# Fitting a helical minibinder to a thioesterase domain-containing protein

The surface this binder covers has three main parts: a short helix near the target's N-terminus, an exposed stretch of strand, and a proline-containing loop. Nonpolar side chains lie among charged ones. The target is a thioesterase domain-containing protein from Gammaproteobacteria, and the binder is a 94-residue miniprotein that meets it with two helices.

Target sequence: MQNDPYFLRVARGEVILSQVSKMLGWKFVHYDDDAMKVQVEYDAEQLLTNPLGCIQGGILSAMLDDAMGPAVYITLPTPLLAVTIESKTSFISPAQPGKIKGIGKIVRKTGSIVFTEGLLQTAEGELIATGSATFKLGKYGRLPIPWQG

Starting binder: GLQEALRELQEELEEVVYDAEREALRPLRKVFSDLTYRIGELEKELASANPAQPEAKRAEIAVLEGQRQAVVDAGEAVHAPFAAQIQAIREAFQ

This is the structural model for those sequences.
Amino acid sequence: MQNDPYFLRVARGEVILSQVSKMLGWKFVHYDDDAMKVQVEYDAEQLLTNPLGCIQGGILSAMLDDAMGPAVYITLPTPLLAVTIESKTSFISPAQPGKIKGIGKIVRKTGSIVFTEGLLQTAEGELIATGSATFKLGKYGRLPIPWQG
Amino acid sequence: GLQEALRELQEELEEVVYDAEREALRPLRKVFSDLTYRIGELEKELASANPAQPEAKRAEIAVLEGQRQAVVDAGEAVHAPFAAQIQAIREAFQ
Repeated sequence: MQNDPYFLRVARGEVILSQVSKMLGWKFVHYDDDAMKVQVEYDAEQLLTNPLGCIQGGILSAMLDDAMGPAVYITLPTPLLAVTIESKTSFISPAQPGKIKGIGKIVRKTGSIVFTEGLLQTAEGELIATGSATFKLGKYGRLPIPWQG
Repeated sequence: GLQEALRELQEELEEVVYDAEREALRPLRKVFSDLTYRIGELEKELASANPAQPEAKRAEIAVLEGQRQAVVDAGEAVHAPFAAQIQAIREAFQ
């Protein structure tokens, strides 16, 4: 059920990966409950590259979102919907196709607002990108649509 | 109005149950995550160019996968009474 605990849904194969997450080769690796921090992994294919053979920047931003979002969902005590309101990416060094490590962490939760940070690294631990995001929490059927006012 | 107030009360009661469930599942969530990490590390070693002791690593992965399934089964057992409490609350508010 969509309202069931997230780790059980993952284990049952009931978490519906978006087509973007499937394209990125997203995989859950680890969750540190005390630090509210998730580790994920990507298997980035050649089709994700720009003409210079590096992973396109927008794709790296999507990877960061797919690292920070799970940190929110795993930490939530209830079946809540989390919507990205704002995100920022700093591109530190180019990324090649292959294994990419993603880390997402809750920085602060205040009421229905959750601030997160994330980073992407090569398999060897070299920093690729950093990011931050703000999420708005809501229940199914009660989440206000932020742009409708 | 009265209908909105009852809906808000129902949601508050459900949140208490969900919060209790999250805390009850915390140790199982931790073990599930640790097992998943260990399996992933062994899988990376198997995918390397010259994996050491690949048959032993595959056997260890199989054991860890069995342990992870047992954690999931325990989590299902913990989840069931909380799901029943949620259903009871929903029935009470119709």

The binder's first helix runs from the target's loop at Pro77 to Pro79, past Phe7 and Asp33, and along the strand from Lys27 to Tyr31. Its second helix covers target Asp4, Leu8, Ala11 and Arg12.

Each step makes one or two replacements in the parent, meaning the best binder so far, and is judged against it. All structures and binding effects here come from computation, not measurement.

## 1. What do Arg26Phe and Arg29Lys do together?

Computed binding goes down, and the parent stays. Both arginines sit on the first helix and form salt bridges with target Asp33, with binder Arg26 also reaching target Asp34. Phenylalanine removes a positive charge beside this acidic pair, while lysine keeps one on a shorter side chain. Poorer charge pairing is plausible, but the variant cannot be placed reliably on the target, and neither replacement can be blamed alone.

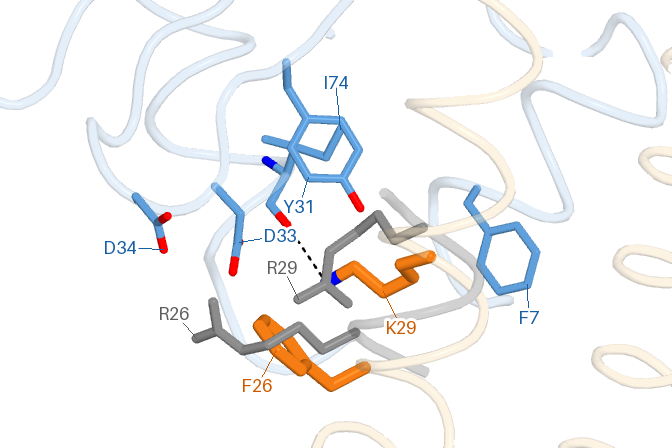
Arg26Phe and Arg29Lys, with old side chains in gray, new ones in orange, and target residues including Phe7, Asp33 and Asp34 in blue. Throughout, dashed lines are the polar contacts of just the one model drawn; only those that persist from model to model count as bonds in the text.

## 2. What about Arg26Lys on its own?

The modelled interaction is essentially unchanged, so arginine is retained. Lysine still lies against target Asp33 and pairs with target Asp34, although the salt bridge to Asp33 goes. Either long, positive side chain seems acceptable here.

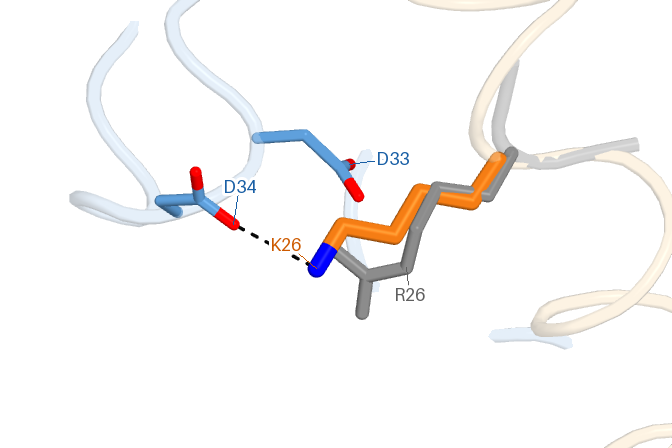
Arg26Lys beside target Asp33 and Asp34.

## 3. How does the binder respond to Arg22Trp and Ser33Leu?

Computed binding drops sharply, and both are discarded. In the parent, Arg22 hydrogen-bonds to the backbone of target Thr75, and binder Ser33 to that of target Tyr31. Leucine has no hydroxyl to continue serine's bond, and tryptophan is broad and rigid. Either could crowd the interface, but no dependable bound structure emerges to show this.

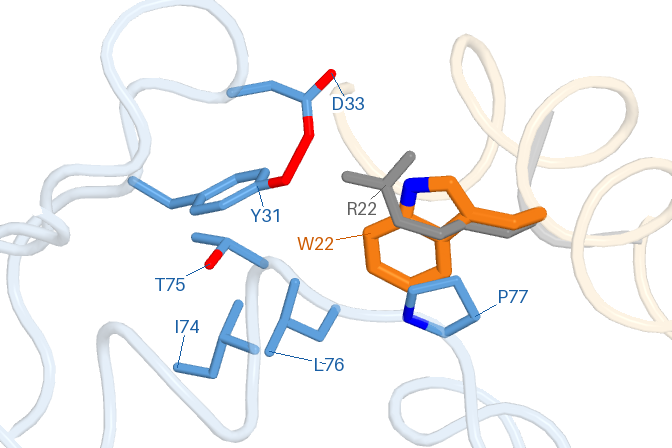
Arg22Trp near target Ile74, Thr75, Leu76 and Pro77.

## 4. What happens with Arg22His?

The modelled interaction gets much stronger, and this variant becomes the parent. Histidine keeps the hydrogen bond to the backbone of target Thr75 and the packing against Thr75 and Pro77, and adds contact with Leu76. A compact ring may fit this loop better than a long, flexible arginine. Elsewhere, binder Phe32 now meets target Phe28, while binder Arg26 loses its salt bridge to target Asp34.

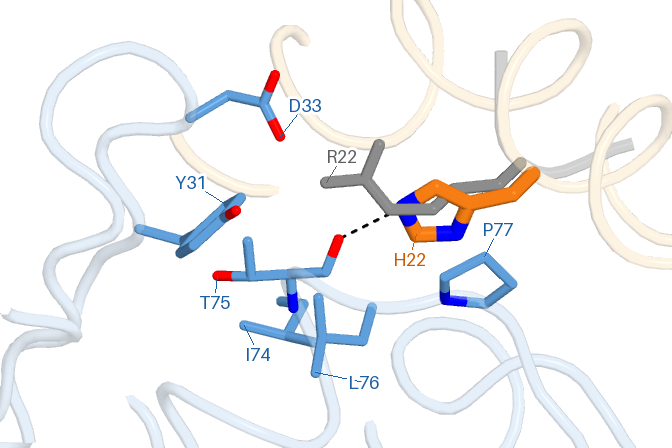
Arg22His with target Thr75, Leu76 and Pro77.

## 5. Where do Tyr18Pro and His22Met lead?

They bring a large fall in computed binding and are not kept. Methionine covers the same loop residues as histidine but loses the hydrogen bond. Binder Tyr18 rests on target Thr78 and Pro79, whereas proline touches Pro77 and Thr78. Proline also lacks the backbone NH that a helix uses, so it may distort the first helix. The two effects cannot be separated.

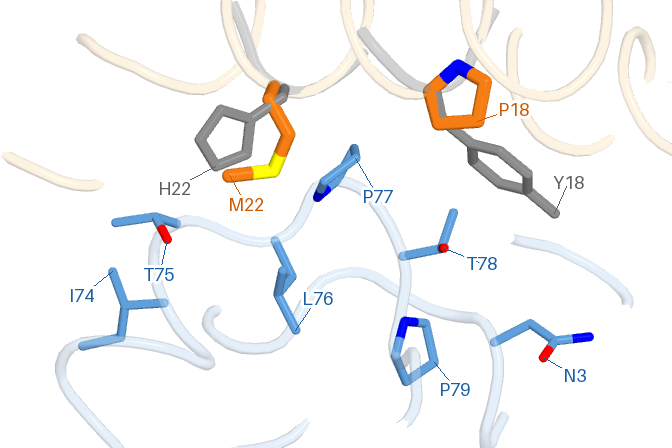
Tyr18Pro and His22Met along target residues Ile74 to Pro79.

## 6. Does Glu15Met make a difference?

Yes, the modelled interaction becomes far weaker, so Glu15 stays. In the parent this glutamate only grazes target Tyr140, while methionine settles against target Leu80. That new nonpolar contact does not explain the loss. Farther along the helix, binder Phe32 leaves target Phe28 and binder Lys30 engages target Asp33 and Asp34, which may reflect a shift in how the helix sits.

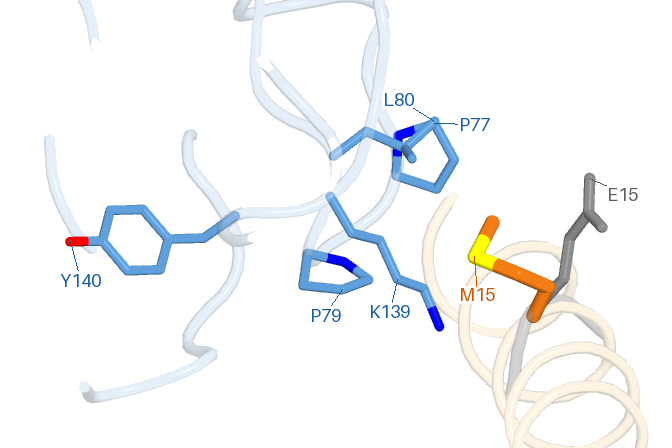
Glu15Met near target Leu80, Lys139 and Tyr140.

## 7. What is the effect of Val72Thr?

Computed binding goes down, and valine is retained. On the second helix, both side chains touch target Ala11. They are nearly the same shape, but threonine has a hydroxyl in place of a methyl group. The likely cost is putting that polar group against a nonpolar surface.

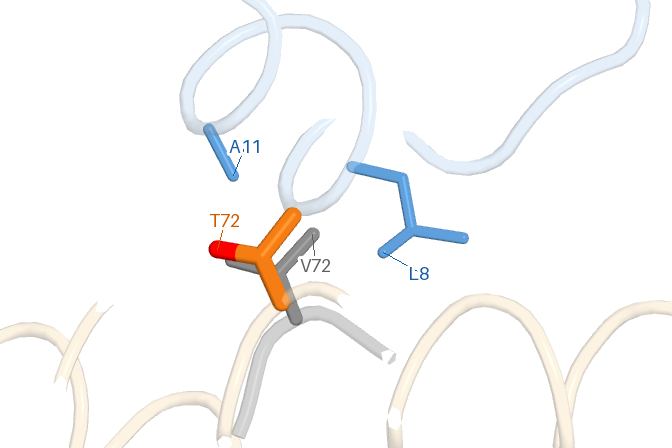
Val72Thr facing target Leu8 and Ala11.

## 8. How does Leu25Ile compare with the parent?

It gives a weaker modelled interaction and is set aside. In the current parent, Leu25 lies against target Pro5. Isoleucine keeps that contact and also reaches target Phe7, so the contacts do not account for the result. One possibility is that isoleucine, which branches next to the backbone, suits this helical position less well.

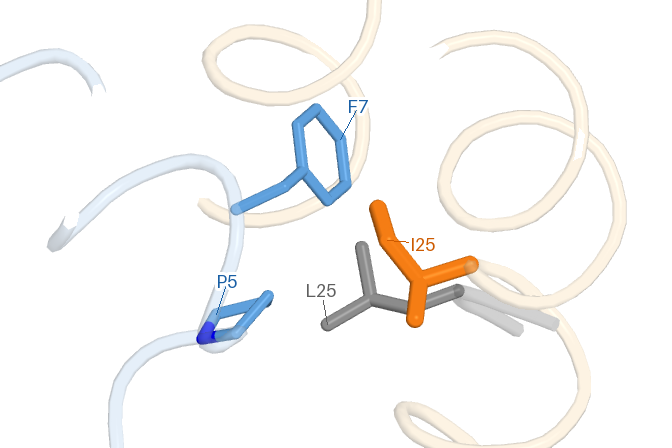
Leu25Ile beside target Pro5 and Phe7.

## 9. What follows from Glu11Lys and Arg29Glu?

Computed binding falls steeply, and the parent stands. Binder Glu11 contacts target Tyr140 through packing and a backbone hydrogen bond, while binder Arg29 lies on target Phe7 and pairs with target Asp33. Both replacements reverse a charge, and a glutamate near Asp33 could be repelled. This remains an inference, since the variant's position on the target is uncertain and the changes come together.

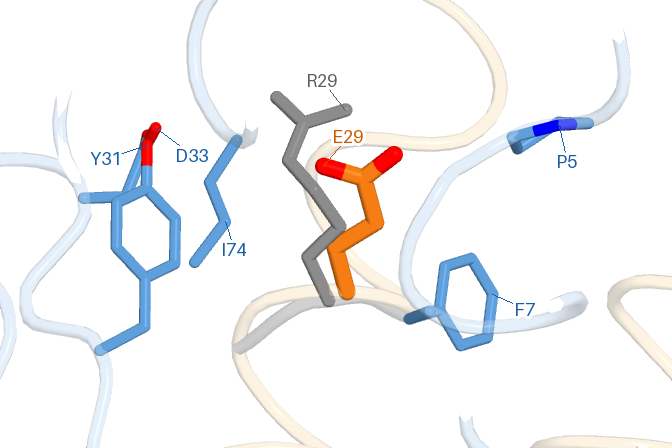
Arg29Glu with target Phe7, Tyr31 and Asp33.

## 10. How do Tyr37Arg and His79Gln fare?

The modelled interaction gets much weaker, and neither is carried forward. Binder Tyr37 covers target Val29 and His30; arginine gains a hydrogen bond to His30 but gives up Val29. On the second helix, glutamine preserves histidine's hydrogen bond to target Asp4 and its contacts with Pro5 and Leu8, but no longer packs against Asp4. Each replacement trades a ring for a flexible chain, so lost packing at either site may be responsible.

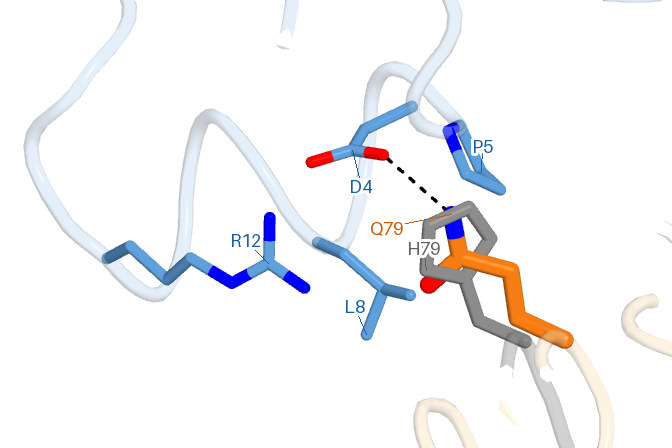
His79Gln among target Asp4, Pro5, Leu8 and Arg12.

## 11. What does Leu25Gly do?

It sends computed binding far down, so leucine remains. Glycine has no side chain to reach target Pro5 and makes no lasting contact. Its neighbours are affected too: binder Glu21 loses target Pro5, and binder His22 loses target Leu76. A gap in the packing and a more flexible helix probably both contribute.

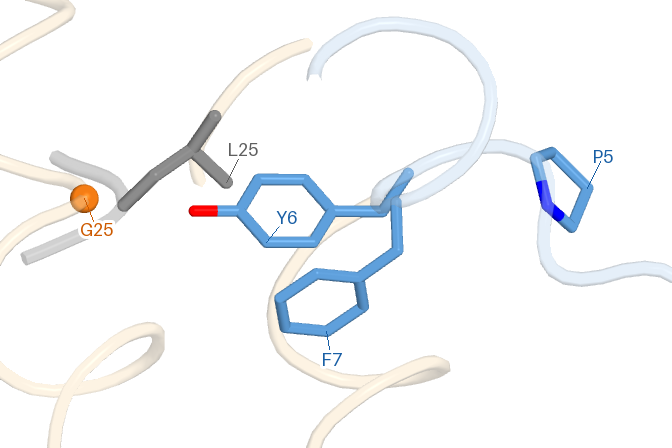
Leu25Gly opposite target Pro5, Tyr6 and Phe7.

## 12. What does Gly75Met do?

Computed binding goes up, and Met75 joins His22 in the parent. Glycine at this second-helix position scarcely reaches target Leu8, whereas methionine lies across target Phe7, Leu8 and Ala11. It appears to fill vacant space over a nonpolar patch, and may also steady the helix. The gain comes even though binder Arg29 loses its salt bridge to target Asp33 and binder His22 slips off target Leu76.

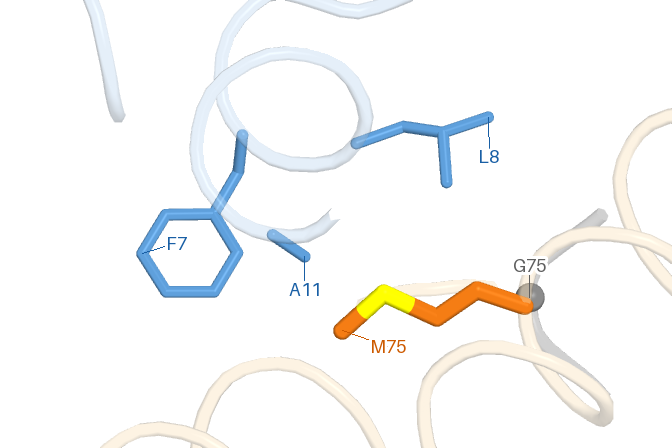
Gly75Met opposite target Phe7, Leu8 and Ala11.

## 13. What comes of Glu21Asp with His22Tyr?

Computed binding holds about level, and the parent is kept. The shorter aspartate all but loses glutamate's contact with target Pro5. Tyrosine gives up the hydrogen bond to target Thr75, forms one with target Asp33, and rests on Ile74 and Thr75. A different polar ring seems workable here, although a gain from one replacement could mask a loss from the other.

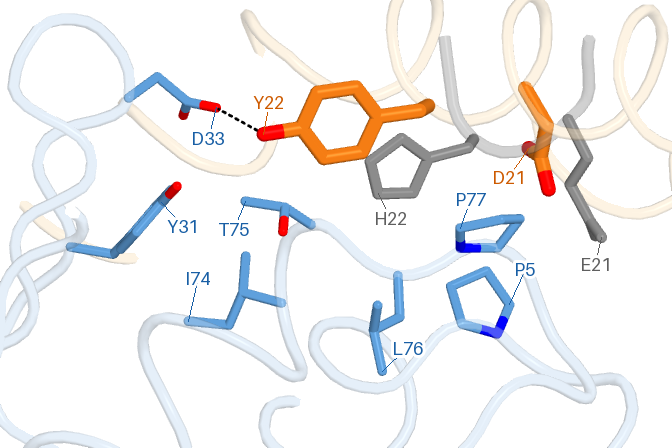
Glu21Asp and His22Tyr with target Pro5, Asp33, Ile74 and Thr75.

## 14. And His22Ile with Asp34Asn?

The modelled interaction weakens, so both are dropped. Isoleucine still touches target Thr75 and Pro77, but its side chain cannot form a hydrogen bond. Binder Asp34 hydrogen-bonds to target His30, which asparagine only brushes. Either lost bond could matter, and this pair does not show which.

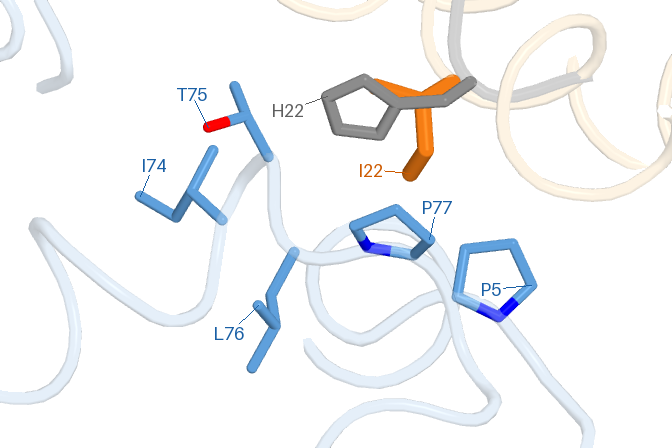
His22Ile beside target Thr75, Leu76 and Pro77.

## 15. What changes with Arg29Asn and Gly40Thr?

Computed binding rises, and both replacements enter the parent. Binder Arg29 has already lost its salt bridge, and asparagine preserves the remaining contact with target Phe7. Threonine reaches target Val29 from a position where glycine makes no stable contact. Nearby, binder Tyr37 gains a backbone-to-backbone hydrogen bond with Val29, and binder Glu43 pairs with target Lys27. A closer fit along the strand is a reasonable explanation, but the credit belongs to the pair.

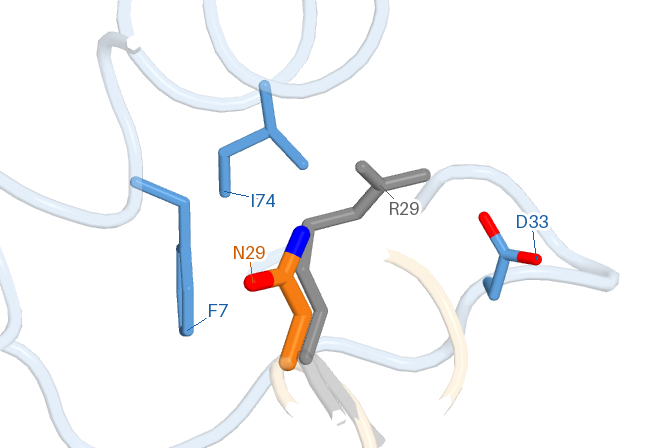
Arg29Asn near target Phe7, Asp33 and Ile74.

## 16. Does Asp34Thr make a difference?

Hardly: the modelled interaction stays much the same, and the parent keeps aspartate. Threonine loses the hydrogen bond to target His30, while binder Lys30 gains a salt bridge with target Asp33. Either the lost bond contributes little or the new pairing compensates for it.

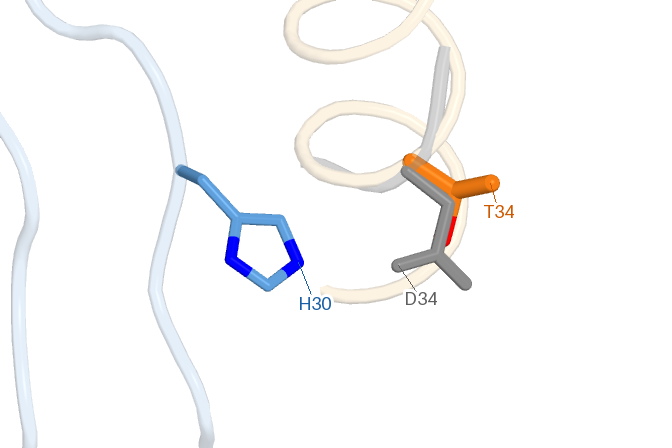
Binder Asp34Thr next to target His30.

## 17. How does Glu21Trp fare?

Computed binding goes down by a large margin, and glutamate stays. Both side chains contact target Pro5, so the local contacts give no clear reason. On the other helix, binder Val72 loses target Ala11, suggesting that the bulky ring may push the binder into a different position.

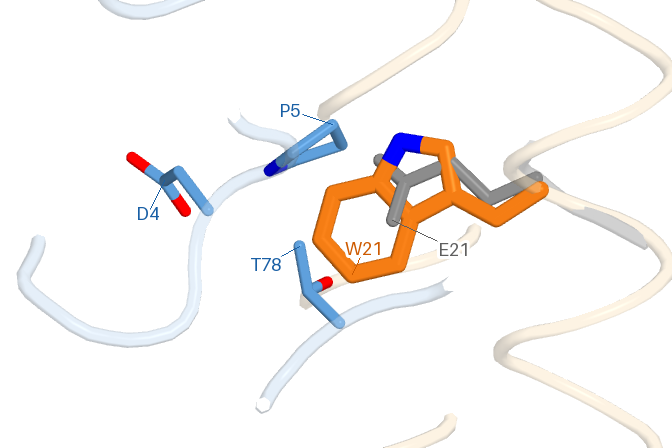
Glu21Trp near target Asp4, Pro5 and Thr78.

## The best design and what the target wants

The best design is the one from step 15, carrying Arg22His, Arg29Asn, Gly40Thr and Gly75Met. Its computed binding is far stronger than that of the starting binder, and its interface is predicted with confidence.

Final binder: GLQEALRELQEELEEVVYDAEHEALRPLNKVFSDLTYRITELEKELASANPAQPEAKRAEIAVLEGQRQAVVDAMEAVHAPFAAQIQAIREAFQ

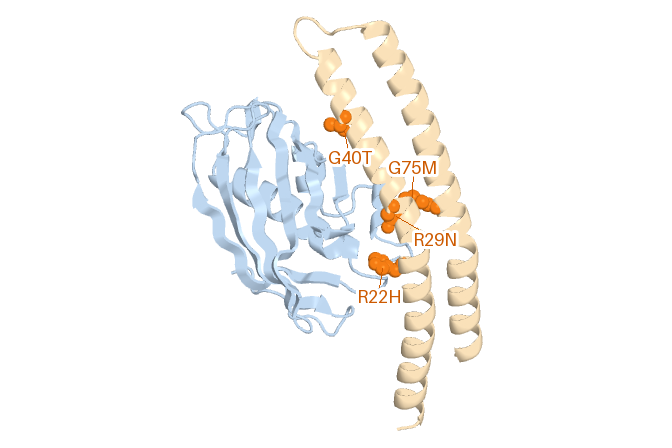
The final complex, with the target in pale blue, the binder in pale orange, and side chains that differ from the start as orange spheres.

Over the target's N-terminal patch of Pro5, Phe7, Leu8 and Ala11, the predictions favor well-fitted nonpolar side chains: binder Leu25, Phe32, Val72 and Met75. Shape matters along with polarity, since even isoleucine falls short at position 25. At the edge of this patch, binder Glu76 pairs with target Arg12 and binder His79 hydrogen-bonds to target Asp4.

Along target Thr75 to Pro79, they favor modest rings with a polar group. Histidine at binder position 22 has the clearest support, with Tyr18 packing alongside. On the target's strand, the preferred design uses small hydroxyl-bearing residues at binder positions 33, 36 and 40, with Tyr37 over target His30. Contact between binder Phe32 and target Phe28 disappears in several of the large losses, so it may be a sign of a well-seated helix.

Individual polar contacts look more flexible. Binder position 26 accepts arginine or lysine, position 29 can do without a salt bridge, and position 34 tolerates threonine. The predictions argue against glycine at 25, threonine at 72, methionine at 15 and tryptophan at 21. With less certainty, because they are tested only in pairs, they also disfavor proline within the first helix, charge reversals at 11 and 29, tryptophan at 22 with leucine at 33, and removal of the rings at 37 and 79.